# Tuning a minibinder against a DinB-like protein

The target is a DinB-like domain-containing protein from Croceibacter, and the sequence used may be just one of its domains. The binding site is mostly helical, with a few loop residues, and mixes charged, polar and hydrophobic side chains.

Target sequence: MKKSIIKSLQYTLNKSTDLLTQIDSDSYINNTVGPFYSSVGSHIRHTLDFLNCILNSIENNNDIDLTLRNRDEAISKNKYKAIEEVDSIKNRLDNIKNIEDIVYVIDDCGTGKIGINYTLESILAQANSHTIHHFASISFILYQLNIDYEIKGFGYNATTPIPKRKGI

Starting minibinder, 80 residues: QRVDFKDANDPSFSKEISLAAFRYIFRDLVKRNPAFRAAFERAGGGAGVDPDDLSDQEILAILRSSPELQQLMIEYFKKH

The predicted pose of the binder on its target:
Amino acid sequence: MKKSIIKSLQYTLNKSTDLLTQIDSDSYINNTVGPFYSSVGSHIRHTLDFLNCILNSIENNNDIDLTLRNRDEAISKNKYKAIEEVDSIKNRLDNIKNIEDIVYVIDDCGTGKIGINYTLESILAQANSHTIHHFASISFILYQLNIDYEIKGFGYNATTPIPKRKGI
Amino acid sequence: QRVDFKDANDPSFSKEISLAAFRYIFRDLVKRNPAFRAAFERAGGGAGVDPDDLSDQEILAILRSSPELQQLMIEYFKKH
């Protein structure tokens, strides 16, 4: 089987649907955990907005402008719509053919807009890391809410050792 | 495509979700919930059947044939 960033990103997104089936809707929208008071739903929406920005741009043969993302606020309030959107994104990822192509990406990395030449596979690798970043935030929120879930390695990069001892 | 759930014992309950969301939830419950797995097997899903190998039409047929599975889905939606 051919290994690809497409398969890795889909594997990562599967963890989001696994999480969403396991937690209840009240926990999904709960925004009471500091310091940012963002919900699980908000983090899922940010993840999907990033991916939709990439997919919409390449499907319309446009540069990827990460500073002009649509905000689908319904996603942050409805975990079932989030599951549906993850499924849609996974299917759209299967349609990508020329993963080594150069794409122009506009982003604001902290000092105003810049343009960067990426390969498509490189921006998708960034999307994978961006997704895991939000998973780490989600894991802290759910821990503070005292909510259990069963997903191995959730919020960890594949190369980060997962602690095996209690409390460490 | 949409999937609807009504509860004959609770007329105030109604749930409509996409087929995609239903498929993921159904498959997860078969894999992780022992009561759901047992009801799946009684409904003709068969011992040892991997729910990921079933088509959407097969999943819907199993659901429609089993009041027990339908009730377990309703309980899931009320809790989650």

All structures here are computed, as is the interface assessment behind each outcome; nothing is measured. Every step applies swaps to the best design so far.

## Step 1: R to N at position 2, K to V at 15, A to W at 21, D to E at 28

These swaps are predicted to diminish binding sharply, and the binder can no longer be placed reliably. Originally, its R2 forms a salt bridge with target E84, while K15, A21 and D28 touch target Y80, I83 and T21, respectively. Tryptophan may overfill alanine's space, but the culprit is uncertain. The starting design stays.

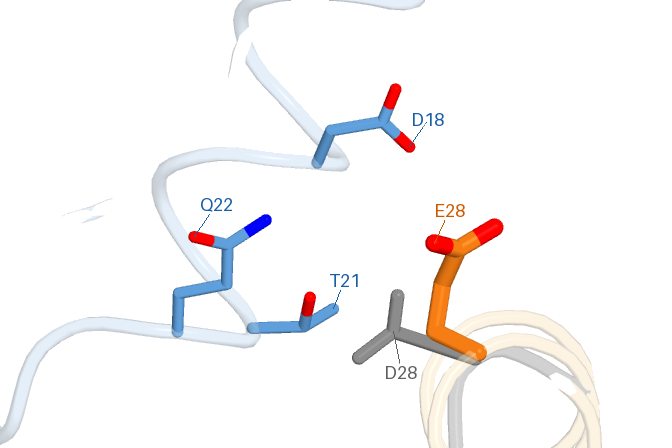
D to E at position 28, overlaid on the earlier pose, with the old side chain gray, the new one orange and target D18, T21 and Q22 blue. The close-ups each come from a single predicted structure, whose polar contacts are dashed; only those that persist from model to model count as bonds in the text.

## Step 2: Y to T at position 24, Y to A at 76, F to H at 77, K to E at 79

The combination is predicted to be neutral and is not kept. Binder position 24 still touches target I83 but loses hydrogen bonds to D87 and K90. The pose also changes: binder A76, H77 and E79 now meet target N78, K81 and E84, and A74, respectively. These new contacts may offset the losses.

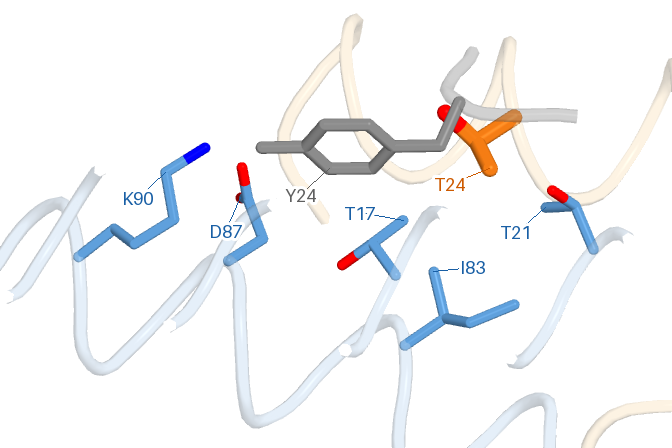
Y to T at position 24, with target T17, T21, I83, D87 and K90.

## Step 3: S to N at position 18, I to V at 25, R to P at 32, H to M at 80

This set is predicted to be very harmful, leaving no dependable pose, and is dropped. The original residues touch target E84, T21, Y80, Q22, D24 and S25. Proline could disrupt the binder's first helix, though it is not tested alone.

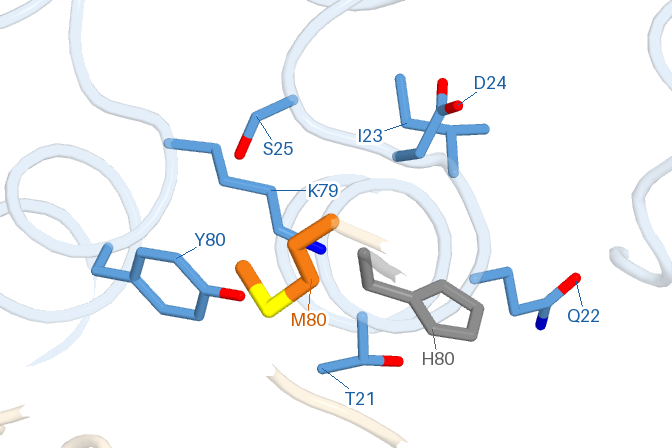
H to M at position 80, overlaid on the earlier pose, with target T21 through S25, K79 and Y80.

## Step 4: F to L at position 77

Leucine is predicted to be deleterious and is set aside. Both side chains, in the binder's fourth helix, rest against target Y80. Elsewhere, binder D28 is no longer close to the like-charged target D18, which should be welcome, so the contacts do not explain the decline.

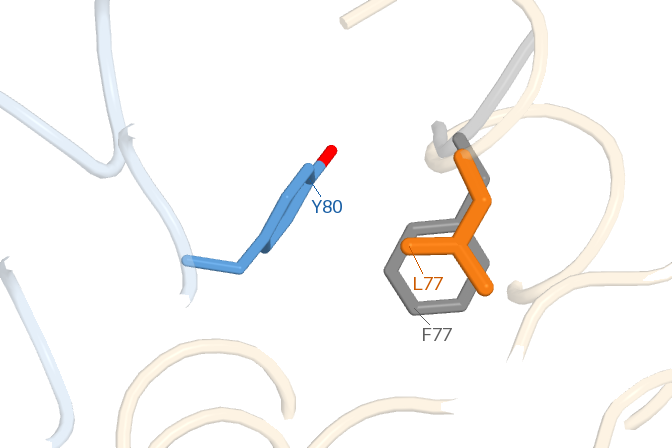
F to L at position 77, with target Y80.

## Step 5: H to S at position 80

Serine is predicted to diminish binding, and the pose becomes uncertain. The binder's terminal histidine lies against target D24 and hydrogen bonds to S25 through its backbone. Serine has the same backbone but may be too small to steady it. Histidine stays.

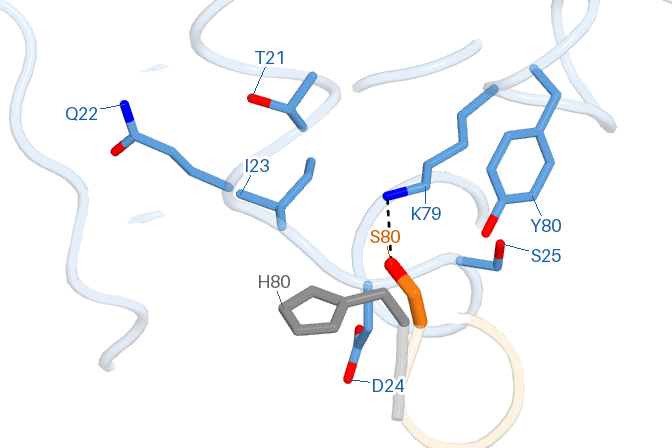
H to S at position 80, with target T21 through S25, K79 and Y80.

## Step 6: D to S at position 28, H to N at 80

The pair is predicted to boost binding and becomes the best design so far. In the binder's first helix, S28 keeps the hydrogen bond to target T21 without putting a negative charge near target D18. Binder N80 preserves histidine's contacts and adds a backbone hydrogen bond to target Y80. Binder R32 also gains a hydrogen bond to target E150's backbone. Either swap could be responsible.

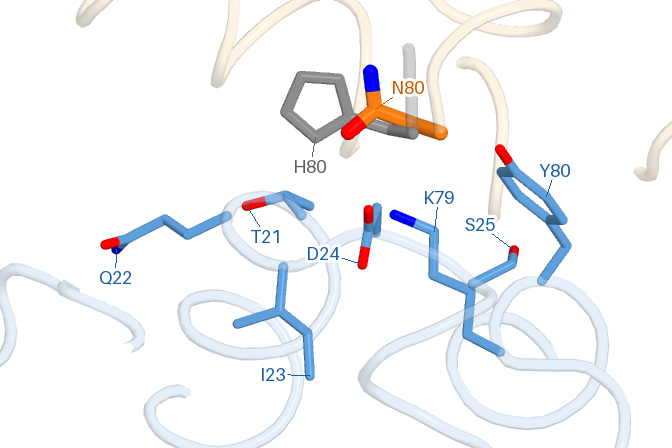
H to N at position 80, with target T21 through S25, K79 and Y80.

## Step 7: R to Q at position 32

A large drop in binding is predicted, so arginine remains. Binder R32 touches target Q22 and holds E150 through a salt bridge and a hydrogen bond. Glutamine only hydrogen bonds to Q22, suggesting that arginine's reach and positive charge matter.

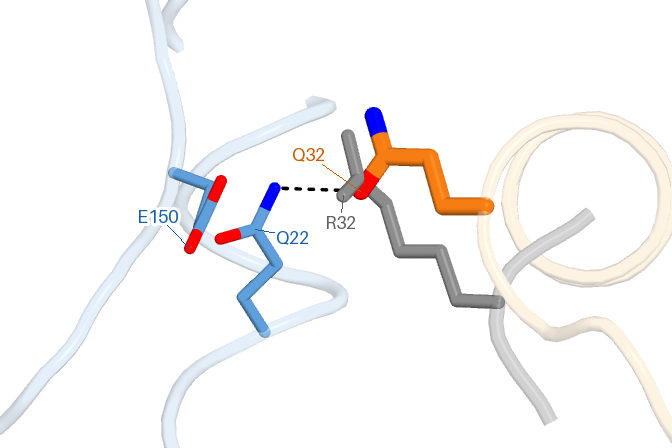
R to Q at position 32, with target Q22 and E150.

## Step 8: A to T at position 21

Threonine is predicted to be harmful and is discarded. It keeps alanine's contacts with target Y80 and I83, and adds hydrogen bonds to the backbone of Y80 and E84. Perhaps its branched side chain crowds the spot or suits the binder's helix less well.

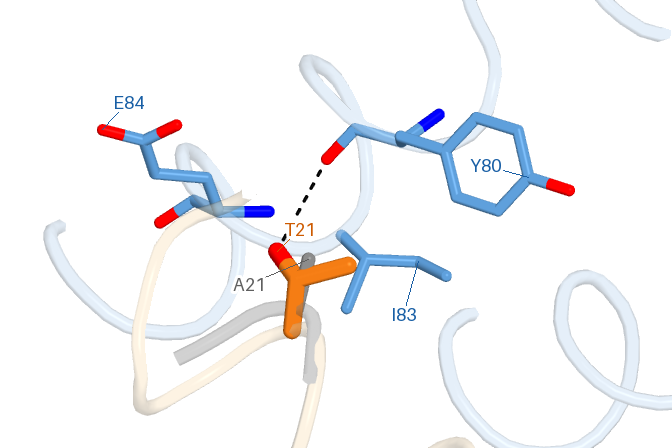
A to T at position 21, with target Y80, I83 and E84.

## Step 9: F to L at position 77

This time leucine is predicted to be beneficial, and it is carried forward. It meets target Y80 just as phenylalanine does. The binder now has S28 and N80, so context may account for the reversal from step 4, but the contacts offer no explanation.

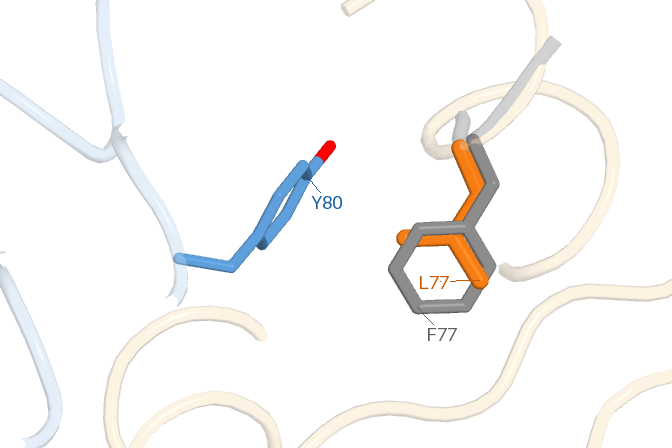
F to L at position 77, with target Y80.

## Step 10: S to Y at position 18, R to A at 32

Together these are predicted to be strongly deleterious, with no trustworthy pose, and neither is kept. Alanine cannot make binder R32's salt bridges, here to target D18 and E150, which echoes step 7. Tyrosine also adds bulk where the binder's second strand meets target E84.

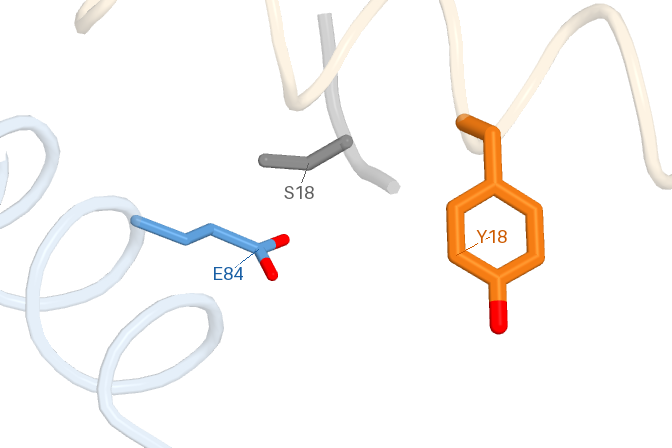
S to Y at position 18, overlaid on the earlier pose, with target E84.

## Step 11: S to Y at position 18, I to Y at 25, Y to S at 76, N to D at 80

Predicted binding falls steeply and the placement is unresolved, so the set is rejected. Binder I25 had touched target Y80, and binder Y76 had hydrogen bonded to target K79 and the T21 backbone. Serine is probably too short to do the same, and aspartate may repel target D24.

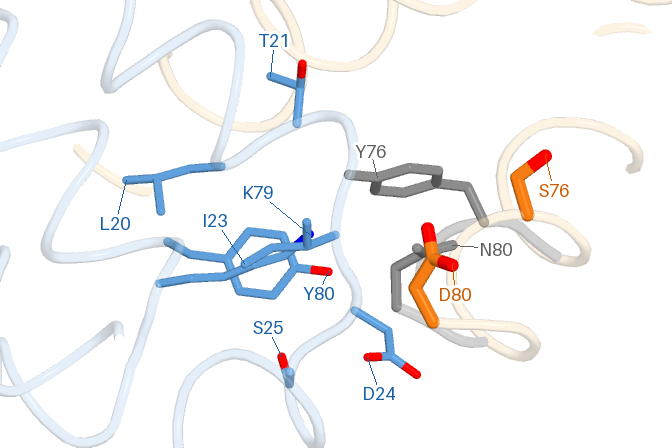
N to D at position 80 and Y to S at 76, overlaid on the earlier pose, with target L20, T21, I23, D24, S25, K79 and Y80.

## Step 12: R to Y at position 23, I to L at 25

Both swaps are dropped, as the pair is predicted to be very harmful. Binder position 23 loses its salt bridge to target D87, and L25 only grazes target T21 and Y80. Binder Y76 also loses its bond to the T21 backbone. Lost charge and altered shape may both contribute.

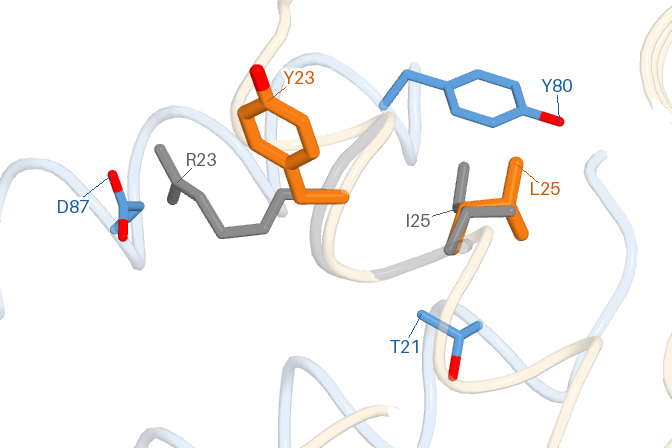
I to L at position 25 and R to Y at 23, with target T21, Y80 and D87.

## Step 13: A to F at position 21, S to H at 28

These rings are predicted to diminish binding greatly, with no convincing pose, and are not retained. They replace small side chains facing target Y80 and I83 (position 21) and T21 (position 28), so crowding is plausible.

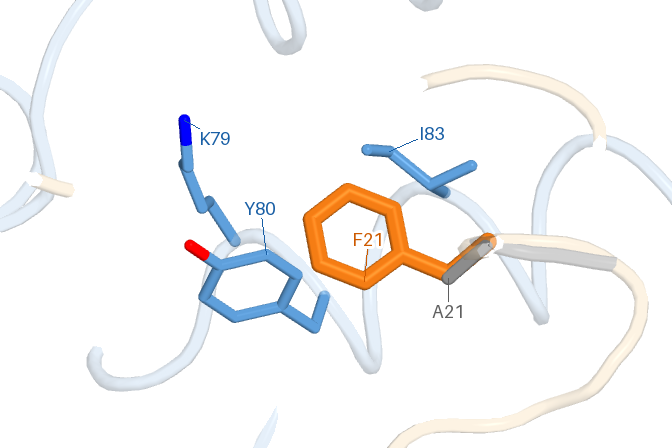
A to F at position 21, overlaid on the earlier pose, with target K79, Y80 and I83.

## Step 14: P to D at position 11, K to Q at 15, S to Y at 28, R to A at 42

The group is predicted to be highly deleterious and goes no further. Binder Q15 only brushes target Y80, where lysine had rested. Binder Y28 loses serine's hydrogen bond to target T21 and touches Q22, possibly displacing binder R32, which loses Q22 and D18. Positions 11 and 42 make no lasting target contact.

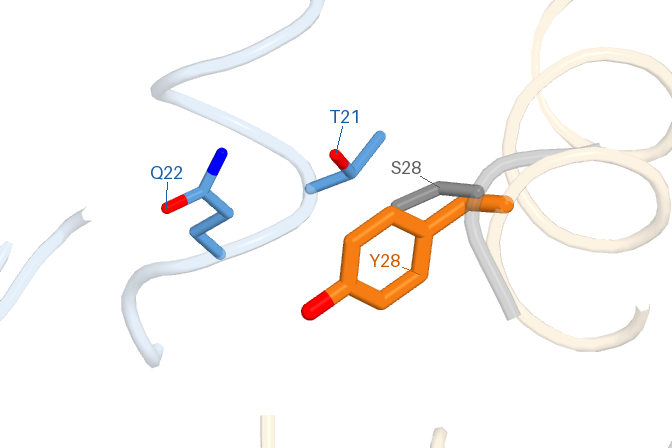
S to Y at position 28, with target T21 and Q22.

## Step 15: R to K at position 2, R to K at 42, G to R at 44, M to F at 73

All four are kept, since together they are predicted to be helpful. Binder K2 gives up arginine's salt bridge and scarcely reaches target E84. The other three, in the second and fourth helices, have no steady target contact before or after. The contacts leave this gain unexplained.

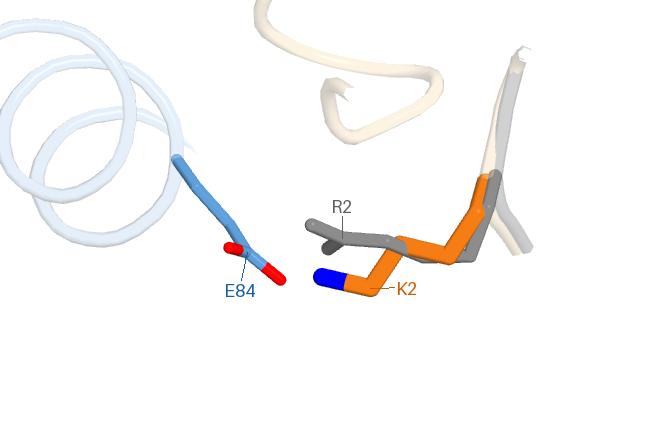
R to K at position 2, with target E84.

## The final design

The best design combines the swaps from steps 6, 9 and 15. It has a confidently modelled interface and is predicted to bind far better than the start.

Final sequence: QKVDFKDANDPSFSKEISLAAFRYIFRSLVKRNPAFRAAFEKARGGAGVDPDDLSDQEILAILRSSPELQQLFIEYLKKN

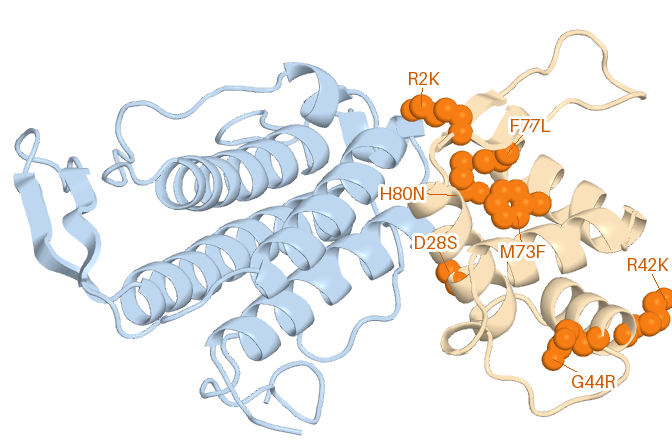
The final complex, with the target pale blue, the binder pale orange and side chains that differ from the start as orange spheres.

## What this target wants

The predictions favor hydrophobic cover for target Y80 from binder I17, A21, I25 and L77, joined by K15. They favor arginine at binder position 32 for target E150, small alanine at 21, and a small, uncharged hydrogen bonder at 28 for target T21. Terminal asparagine suits target D24 and S25.

In the final pose, binder R23 pairs with target D87, Y24 bonds to D87 and K90, and Y76 bonds to T21 and K79, although a different pose copes without those tyrosines.

The predictions argue against removing the charge at binder position 32, or placing threonine at 21 or serine at 80. Bulky rings at 18, 21, 25 and 28 also look risky, though they appear only alongside other swaps.